Side-chain changes in a nanobody against a CobQ/CobB/MinD/ParA domain protein

The target was a CobQ/CobB/MinD/ParA nucleotide binding domain-containing protein from Arcobacteraceae.

Target sequence: MSNLTIITFANFRSGGKSSAARLLAERTKSSILNFDTQRDAEHYNAVNTINIQENKTIRRNDKELILSDDLTEQTISSKSGFLICDLGGYFDPRVNELESDFYMLPSFTDYESIRETLRTAKYILKKLPRAKIVFILNFAFLTTSKEREKAAEDFKEQLEINMLDQYKTILMPRSNIFAKLVNDLKKEEDLINENRTLKSSYKGVRTFVDELADTINYKG

Starting nanobody, numbered sequentially along its chain: QVQLVESGGGSVQAGGSLRLSCAASGKISPYWDMGWFRQAPGKEREGVAALERYDGRTYYADSVKGRFTVSLDNAKNTVYLQMNSLKPEDTALYYCAADLWLGDNLDDPEFYDYWGQGTQVTVSA

This is the structural model for those sequences.
Amino acid sequence: MSNLTIITFANFRSGGKSSAARLLAERTKSSILNFDTQRDAEHYNAVNTINIQENKTIRRNDKELILSDDLTEQTISSKSGFLICDLGGYFDPRVNELESDFYMLPSFTDYESIRETLRTAKYILKKLPRAKIVFILNFAFLTTSKEREKAAEDFKEQLEINMLDQYKTILMPRSNIFAKLVNDLKKEEDLINENRTLKSSYKGVRTFVDELADTINYKG
Amino acid sequence: QVQLVESGGGSVQAGGSLRLSCAASGKISPYWDMGWFRQAPGKEREGVAALERYDGRTYYADSVKGRFTVSLDNAKNTVYLQMNSLKPEDTALYYCAADLWLGDNLDDPEFYDYWGQGTQVTVSA
């Protein structure tokens, strides 16, 4: 049984976490641990999802994740060697209880999203100074390449000012494909064959998922 | 590359008023909140007042509520602390701070990376 790699998707504000987490889980053939009590697990049947109750305490060792409450203790292992944790859309103090191998921090480009992304990073690093932070800048609401270029430059500047510029930023493209791949249970090849317009959008999404997988050292 | 410079400190009789200023220069983030901390001799640094830059929400330590007012001049990147009805226990070195984690975290100065050099306030009985 290989050592467990845990990837946590976190932001105190929603930044498109669920789409990125599910695509990475599909790529790595991994389960998602869902900490967001408002999410309908049936909406994500394409990926094995385990819903985690609010009262659970979380620990890990090299092989397993350990969940406990007042009465019980259970372990979760992974055949793929990866587990993906999807923390809720607002503050979850459990972000620092689990020592993940990677912390993916998705952000939209509006003021409040960026502010909360930077705050989430600093919160994690306060308790876990050696955490491997990865920012994901989500262009979902930017329609022009000039807007996207400016947003990326502005975000890089904010990382520098806040002494976070040693951490990687992955750019997440604007695409309707995120919804179609996740919600419709369709394979990548099927979507390309059905729609020539999606072919171009799909290349951008595939590049994004390839970069996520590379960042966590996944060998497919 | 960020500088915070306090001014306006001095000596005053109990019941008096002072206005502190903190001018921020260099690479300033619009995402930072700004605020005031103080340290009396032999005491730990404590939060006094803070202002969230985006929506103007203000926060005060219980010991200064109703007497102190924090405000911001965005055009000058300057935060102010108006201190009224001063008491001898307000005597301290007052520091300006800027960071992502001001607001309701006045109790945690360790989360703040950007500090001024301080300005002395002395209140005689």

All structures and binding outcomes here were computed, and none was measured in an experiment.

1. The predicted affinity conferred by Y112V exceeded that of the starting design. Neither tyrosine nor valine at this CDR3 position kept a steady contact with the target. Elsewhere, binder Glu52 gained a salt bridge to target Arg115, while binder Trp101 left target Tyr123. The smaller side chain may have let the loops settle differently, an indirect benefit. This design became the incumbent, the best so far and the base for further changes.

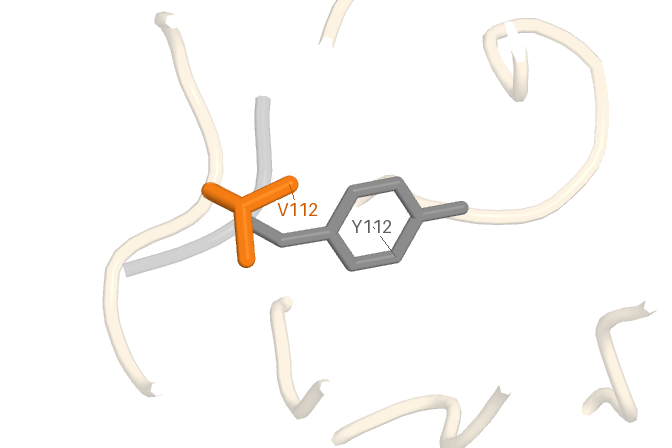
Y112V, with the old side chain gray and the new one orange; target residues, blue in close-ups, are too distant to appear here. These views use one predicted model apiece and draw its polar contacts as dashes; the text goes by what most predictions agree on, which may be fewer bonds.

2. After D33Q, the binder was predicted to hold the target more loosely than the incumbent did. Asp33, in CDR1, had only grazed target Arg115, yet the glutamine variant could not be placed reliably on the target. So light a contact hardly explained the loss, although removing a negative charge near an arginine may have weakened longer-range attraction. Asp33 was kept.

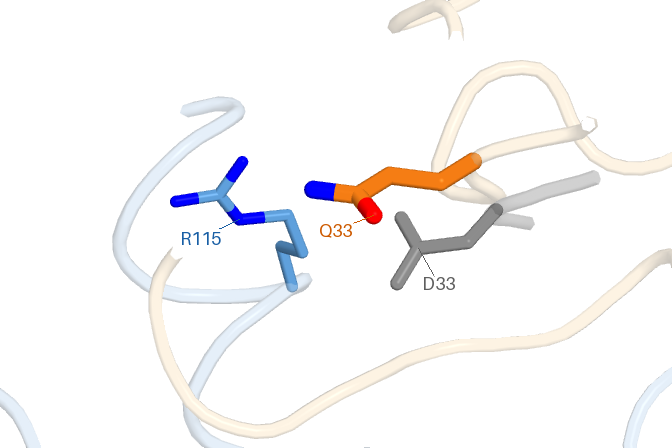
D33Q beside target Arg115.

3. The Y31G form of the binder gripped the target far less tightly in the prediction. Tyr31 of CDR1 had nestled against target Tyr111, Ile114, Arg115, Leu118 and Gln158, a helical patch with ample nonpolar surface. With glycine, no dependable binding pose emerged. Removing the ring probably left that patch unfilled and may have made the loop floppier. The change was discarded.

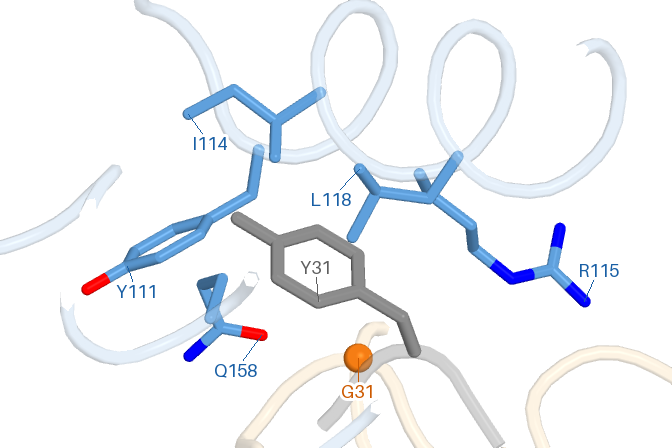
Y31G among target Tyr111, Ile114, Arg115, Leu118 and Gln158.

4. The modelled grip of the L100R variant loosened sharply relative to the incumbent. Leu100 of CDR3 had rested against target Leu118, Arg119, Lys122 and Asn162. Leucine can pack along the hydrocarbon stems of arginine and lysine without disturbing their charged tips, whereas arginine would bring extra length and a like charge. This remained an inference, since the variant's placement was uncertain. Leu100 stayed.

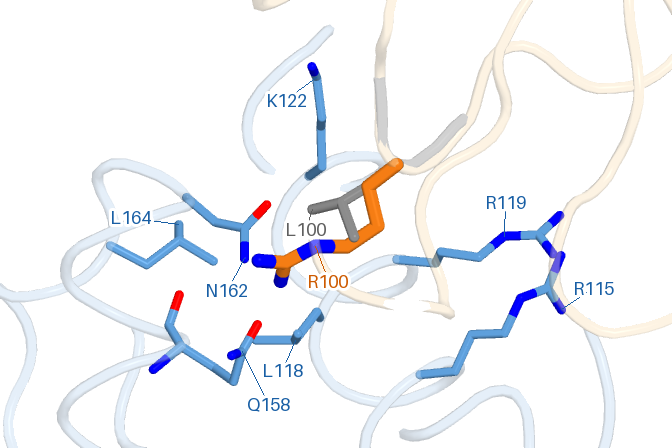
L100R laid onto the earlier design's pose, with target residues including Leu118, Arg119, Lys122 and Asn162.

5. The computed affinity conferred by Y31W trailed that of the incumbent by a wide margin. The tyrosine's packing around target Ile114 and Leu118 gave way to a complex with no well-defined arrangement. Aromatic character alone was evidently insufficient, and the larger indole may not have fitted the space. Tyrosine was retained.

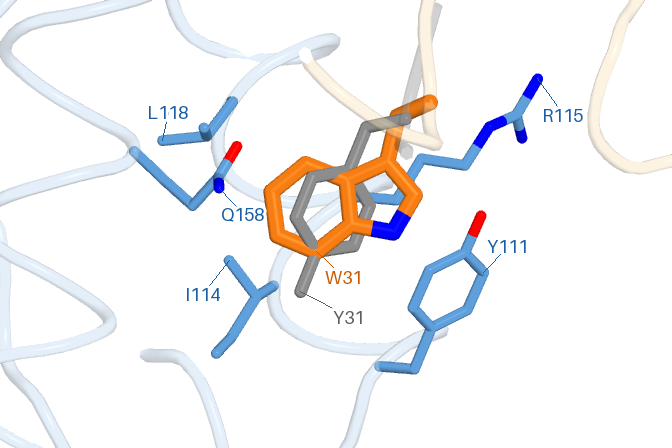
Y31W with target Tyr111, Ile114, Arg115, Leu118 and Gln158.

6. After L100F, the binder was expected to hold on much more loosely than the incumbent did. Phenylalanine preserved the hydrophobic character that leucine had offered target Leu118 and its neighbours, but yielded no trustworthy pose. Together with the arginine result, this suggested a site sensitive to size and shape, better filled by a compact branched chain. The change was dropped.

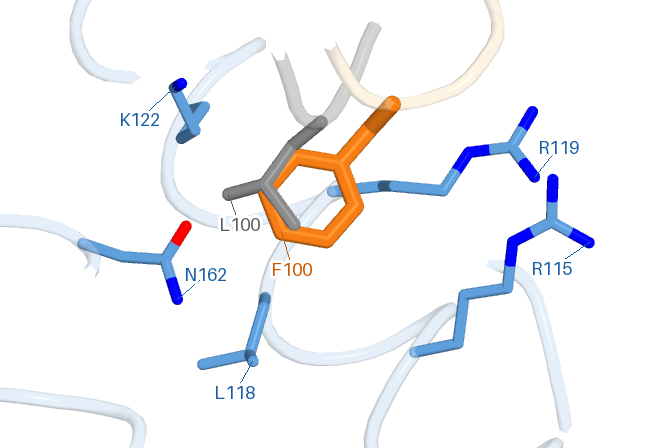
L100F with target Arg115, Leu118, Arg119, Lys122 and Asn162.

7. The Y31R form was predicted to grip the target far less tightly than the incumbent. No convincing complex was found, so new contacts could not be assigned. Arginine presumably made a poor substitute for the ring against target Ile114 and Leu118, and it would have put positive charge beside target Arg115. The incumbent stood.

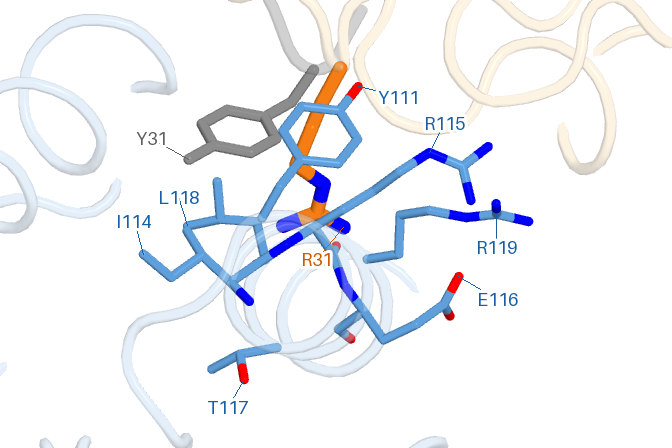
Y31R laid onto the earlier design's pose, with target residues including Tyr111, Ile114, Arg115 and Leu118.

8. The computed grip of the N105D variant neither tightened nor loosened appreciably. Asn105 of CDR3 had just brushed target Lys126, and aspartate formed a salt bridge with it. Binder Asp33 also paired with target Arg119, while binder Tyr54 and Trp101 gained packing against target Arg115 and Tyr123, respectively. These additions brought no clear advantage, perhaps because pairing charges costs them favorable contact with water. The change was not carried forward.

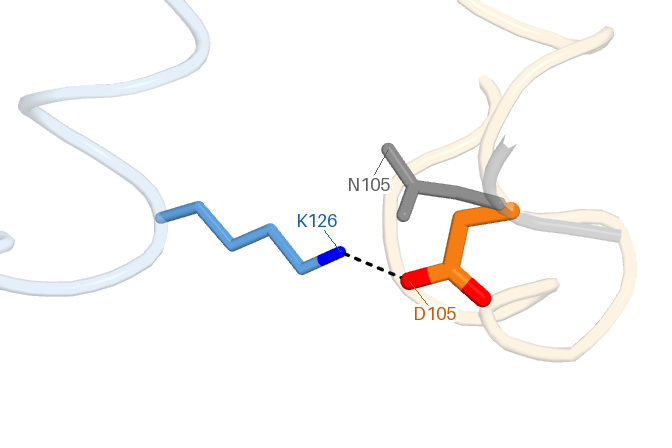
N105D beside target Lys126.

9. The predicted affinity conferred by Y31D fell far below that of the incumbent. Aspartate might in principle have paired with target Arg115, but the variant had no reliable bound arrangement. A short, charged group probably could not replace the ring's broad packing. With glycine, tryptophan and arginine also faring badly, the site appeared to favor tyrosine's particular shape, and Tyr31 remained.

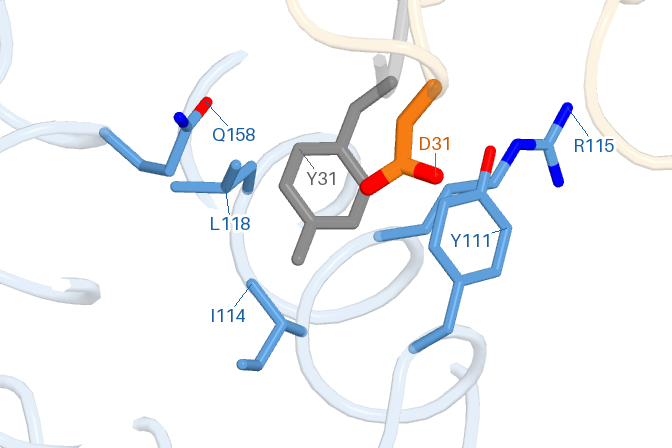
Y31D laid onto the earlier design's pose, with target Tyr111, Ile114, Arg115, Leu118 and Gln158.

10. After D107N, the modelled binder held the target more tightly than the incumbent did. Neither residue at this CDR3 position made a lasting target contact. However, binder Asp104 gained a salt bridge and Asn105 a hydrogen bond, both to target Lys126, and binder Trp101 returned to target Tyr123. Binder Lys27 lost its salt bridge to target Glu157, and target Lys122 lost a salt bridge with binder Asp99 and a backbone hydrogen bond with binder Phe111. Neutralizing the charge may have rearranged CDR3, though no single contact explained the gain. Y112V+D107N became the incumbent.

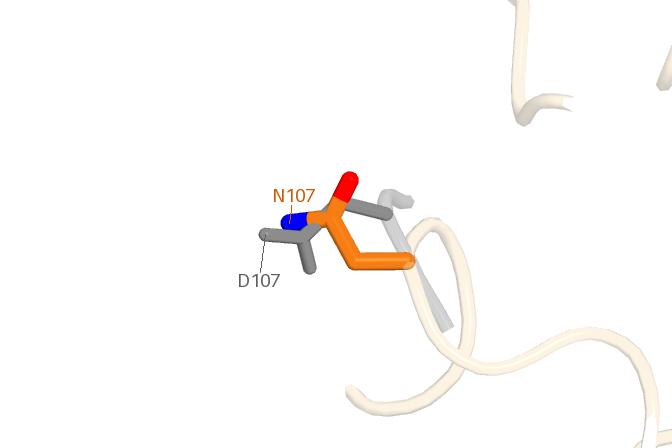
D107N, with no target residue near enough to be drawn.

11. The P109R form gripped the target much less tightly in the prediction. Neither proline nor arginine at this CDR3 position engaged the target steadily. Yet binder Leu100 lost its packing against target Leu118 and Lys122, and binder Tyr54 lost its hydrogen bond to target Glu112. New polar contacts, including salt bridges from binder Asp33 to target Arg115 and binder Asp99 to target Lys122, did not compensate. Proline's rigid backbone may have helped position the loop, and it was kept.

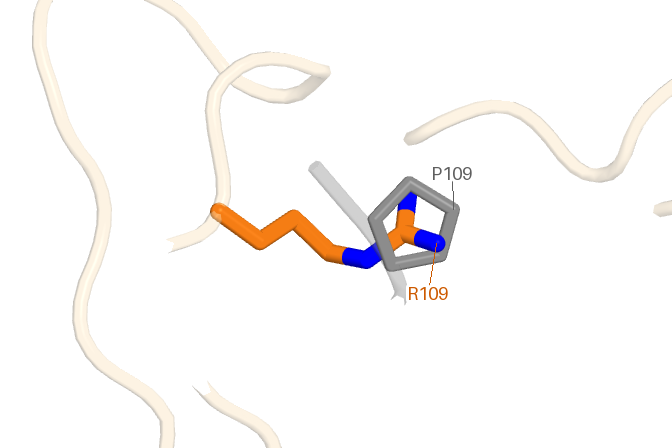
P109R, with the old binder laid onto the new pose and no target residue close enough to show.

12. The predicted grip of the D33Q variant, now built on Y112V+D107N, loosened greatly. In this incumbent, binder Asp33 formed a salt bridge with target Arg119, which neutral glutamine could not reproduce, and again no credible pose resulted. The penalty was larger than in design 2, consistent with the charge now having a direct partner. Asp33 stayed.

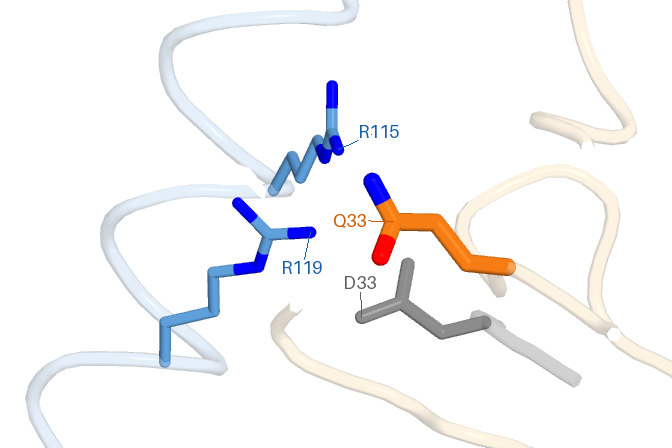
D33Q with target Arg115 and Arg119.

13. The expected affinity conferred by R53L trailed that of the incumbent. This CDR2 position had no stable target contact before or after. Its neighbour Tyr54, however, lost both packing and a hydrogen bond with target Glu112, and binder Pro30 lost its backbone hydrogen bond to target Tyr111. Salt bridges gained by binder Lys27, Asp99 and Asp104 did not make up the difference. Arg53 may have supported the nearby loops, and it was retained.

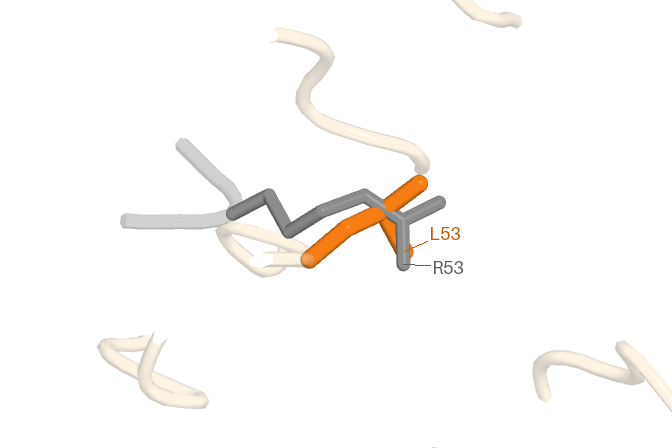
R53L, with no target residue within drawing distance.

14. After W101N, the binder was predicted to hold the target more tightly than the incumbent did. Trp101 of CDR3 had lain against target Phe12, Phe91, Arg119 and Tyr123. Asparagine concentrated on target Arg119, packing against it and hydrogen bonding to both its backbone and its side chain. Well-placed polar bonds apparently outweighed the loss of aromatic packing and of the salt bridge from binder Asp104 to target Lys126. The change joined the incumbent.

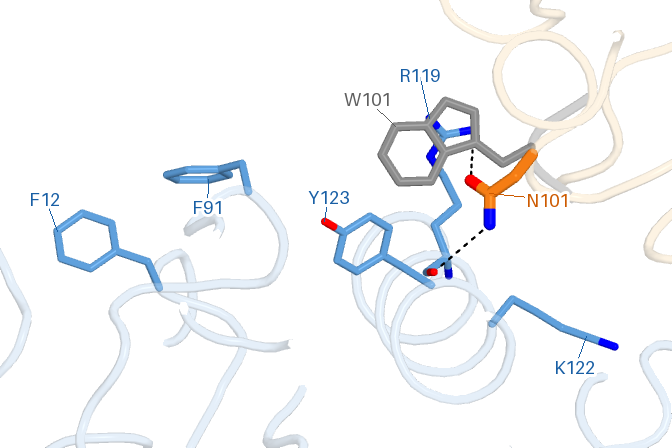
W101N with target Phe12, Phe91, Arg119, Lys122 and Tyr123.

15. The Y114S form was computed to grip the target far less tightly than the incumbent. Tyr114 of CDR3 had hydrogen bonded to the backbone of target Ile161 and leaned on target Met163, whereas serine maintained no contact. Binder Lys27 also lost its packing with target Glu157 and its salt bridge to target Glu160. Serine kept a hydroxyl but probably lacked the reach and surface that the ring supplied. The change was rejected.

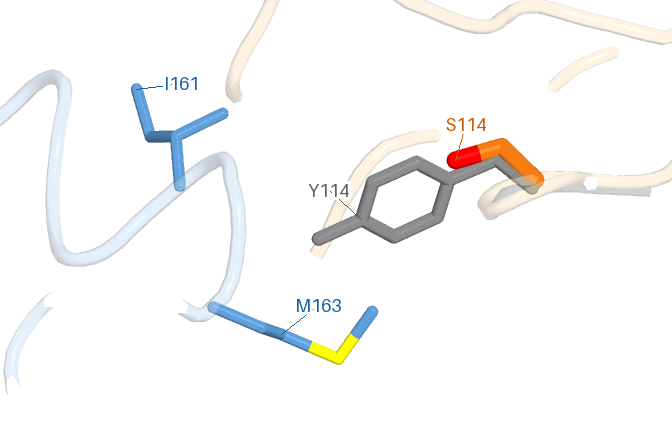
Y114S with target Ile161 and Met163.

The best design overall was Y112V+D107N+W101N. Its predicted binding was far better than that of the starting nanobody, although confidence in its modelled interface was only moderate.

Final sequence: QVQLVESGGGSVQAGGSLRLSCAASGKISPYWDMGWFRQAPGKEREGVAALERYDGRTYYADSVKGRFTVSLDNAKNTVYLQMNSLKPEDTALYYCAADLNLGDNLNDPEFVDYWGQGTQVTVSA

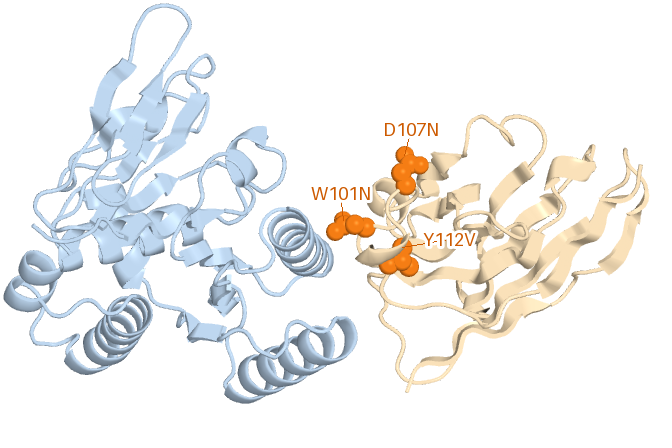
The final complex, with the target pale blue, the binder pale orange and the side chains that differ from the start as orange spheres.

The predictions favored a binder with three packing anchors: Tyr31 against the target patch around Ile114 and Leu118, a compact Leu100 against target Leu118 and Lys122, and Tyr114 reaching target Ile161 and Met163. At target Arg119, they preferred a negative charge at binder position 33 and a small hydrogen-bonding amide over tryptophan at position 101. Salt bridges surrounded this core, joining binder Lys27, Glu52, Asp108 and Asp113 to target Glu160, Arg115, Lys126 and Lys122, respectively, though these binder positions were never varied.

Away from direct contact, the predictions favored Val112 and Asn107 in the binder, along with keeping Pro109 and Arg53. They argued against replacing Tyr31, enlarging Leu100, shortening Tyr114 or neutralizing Asp33, and against assuming that extra salt bridges would repay lost packing.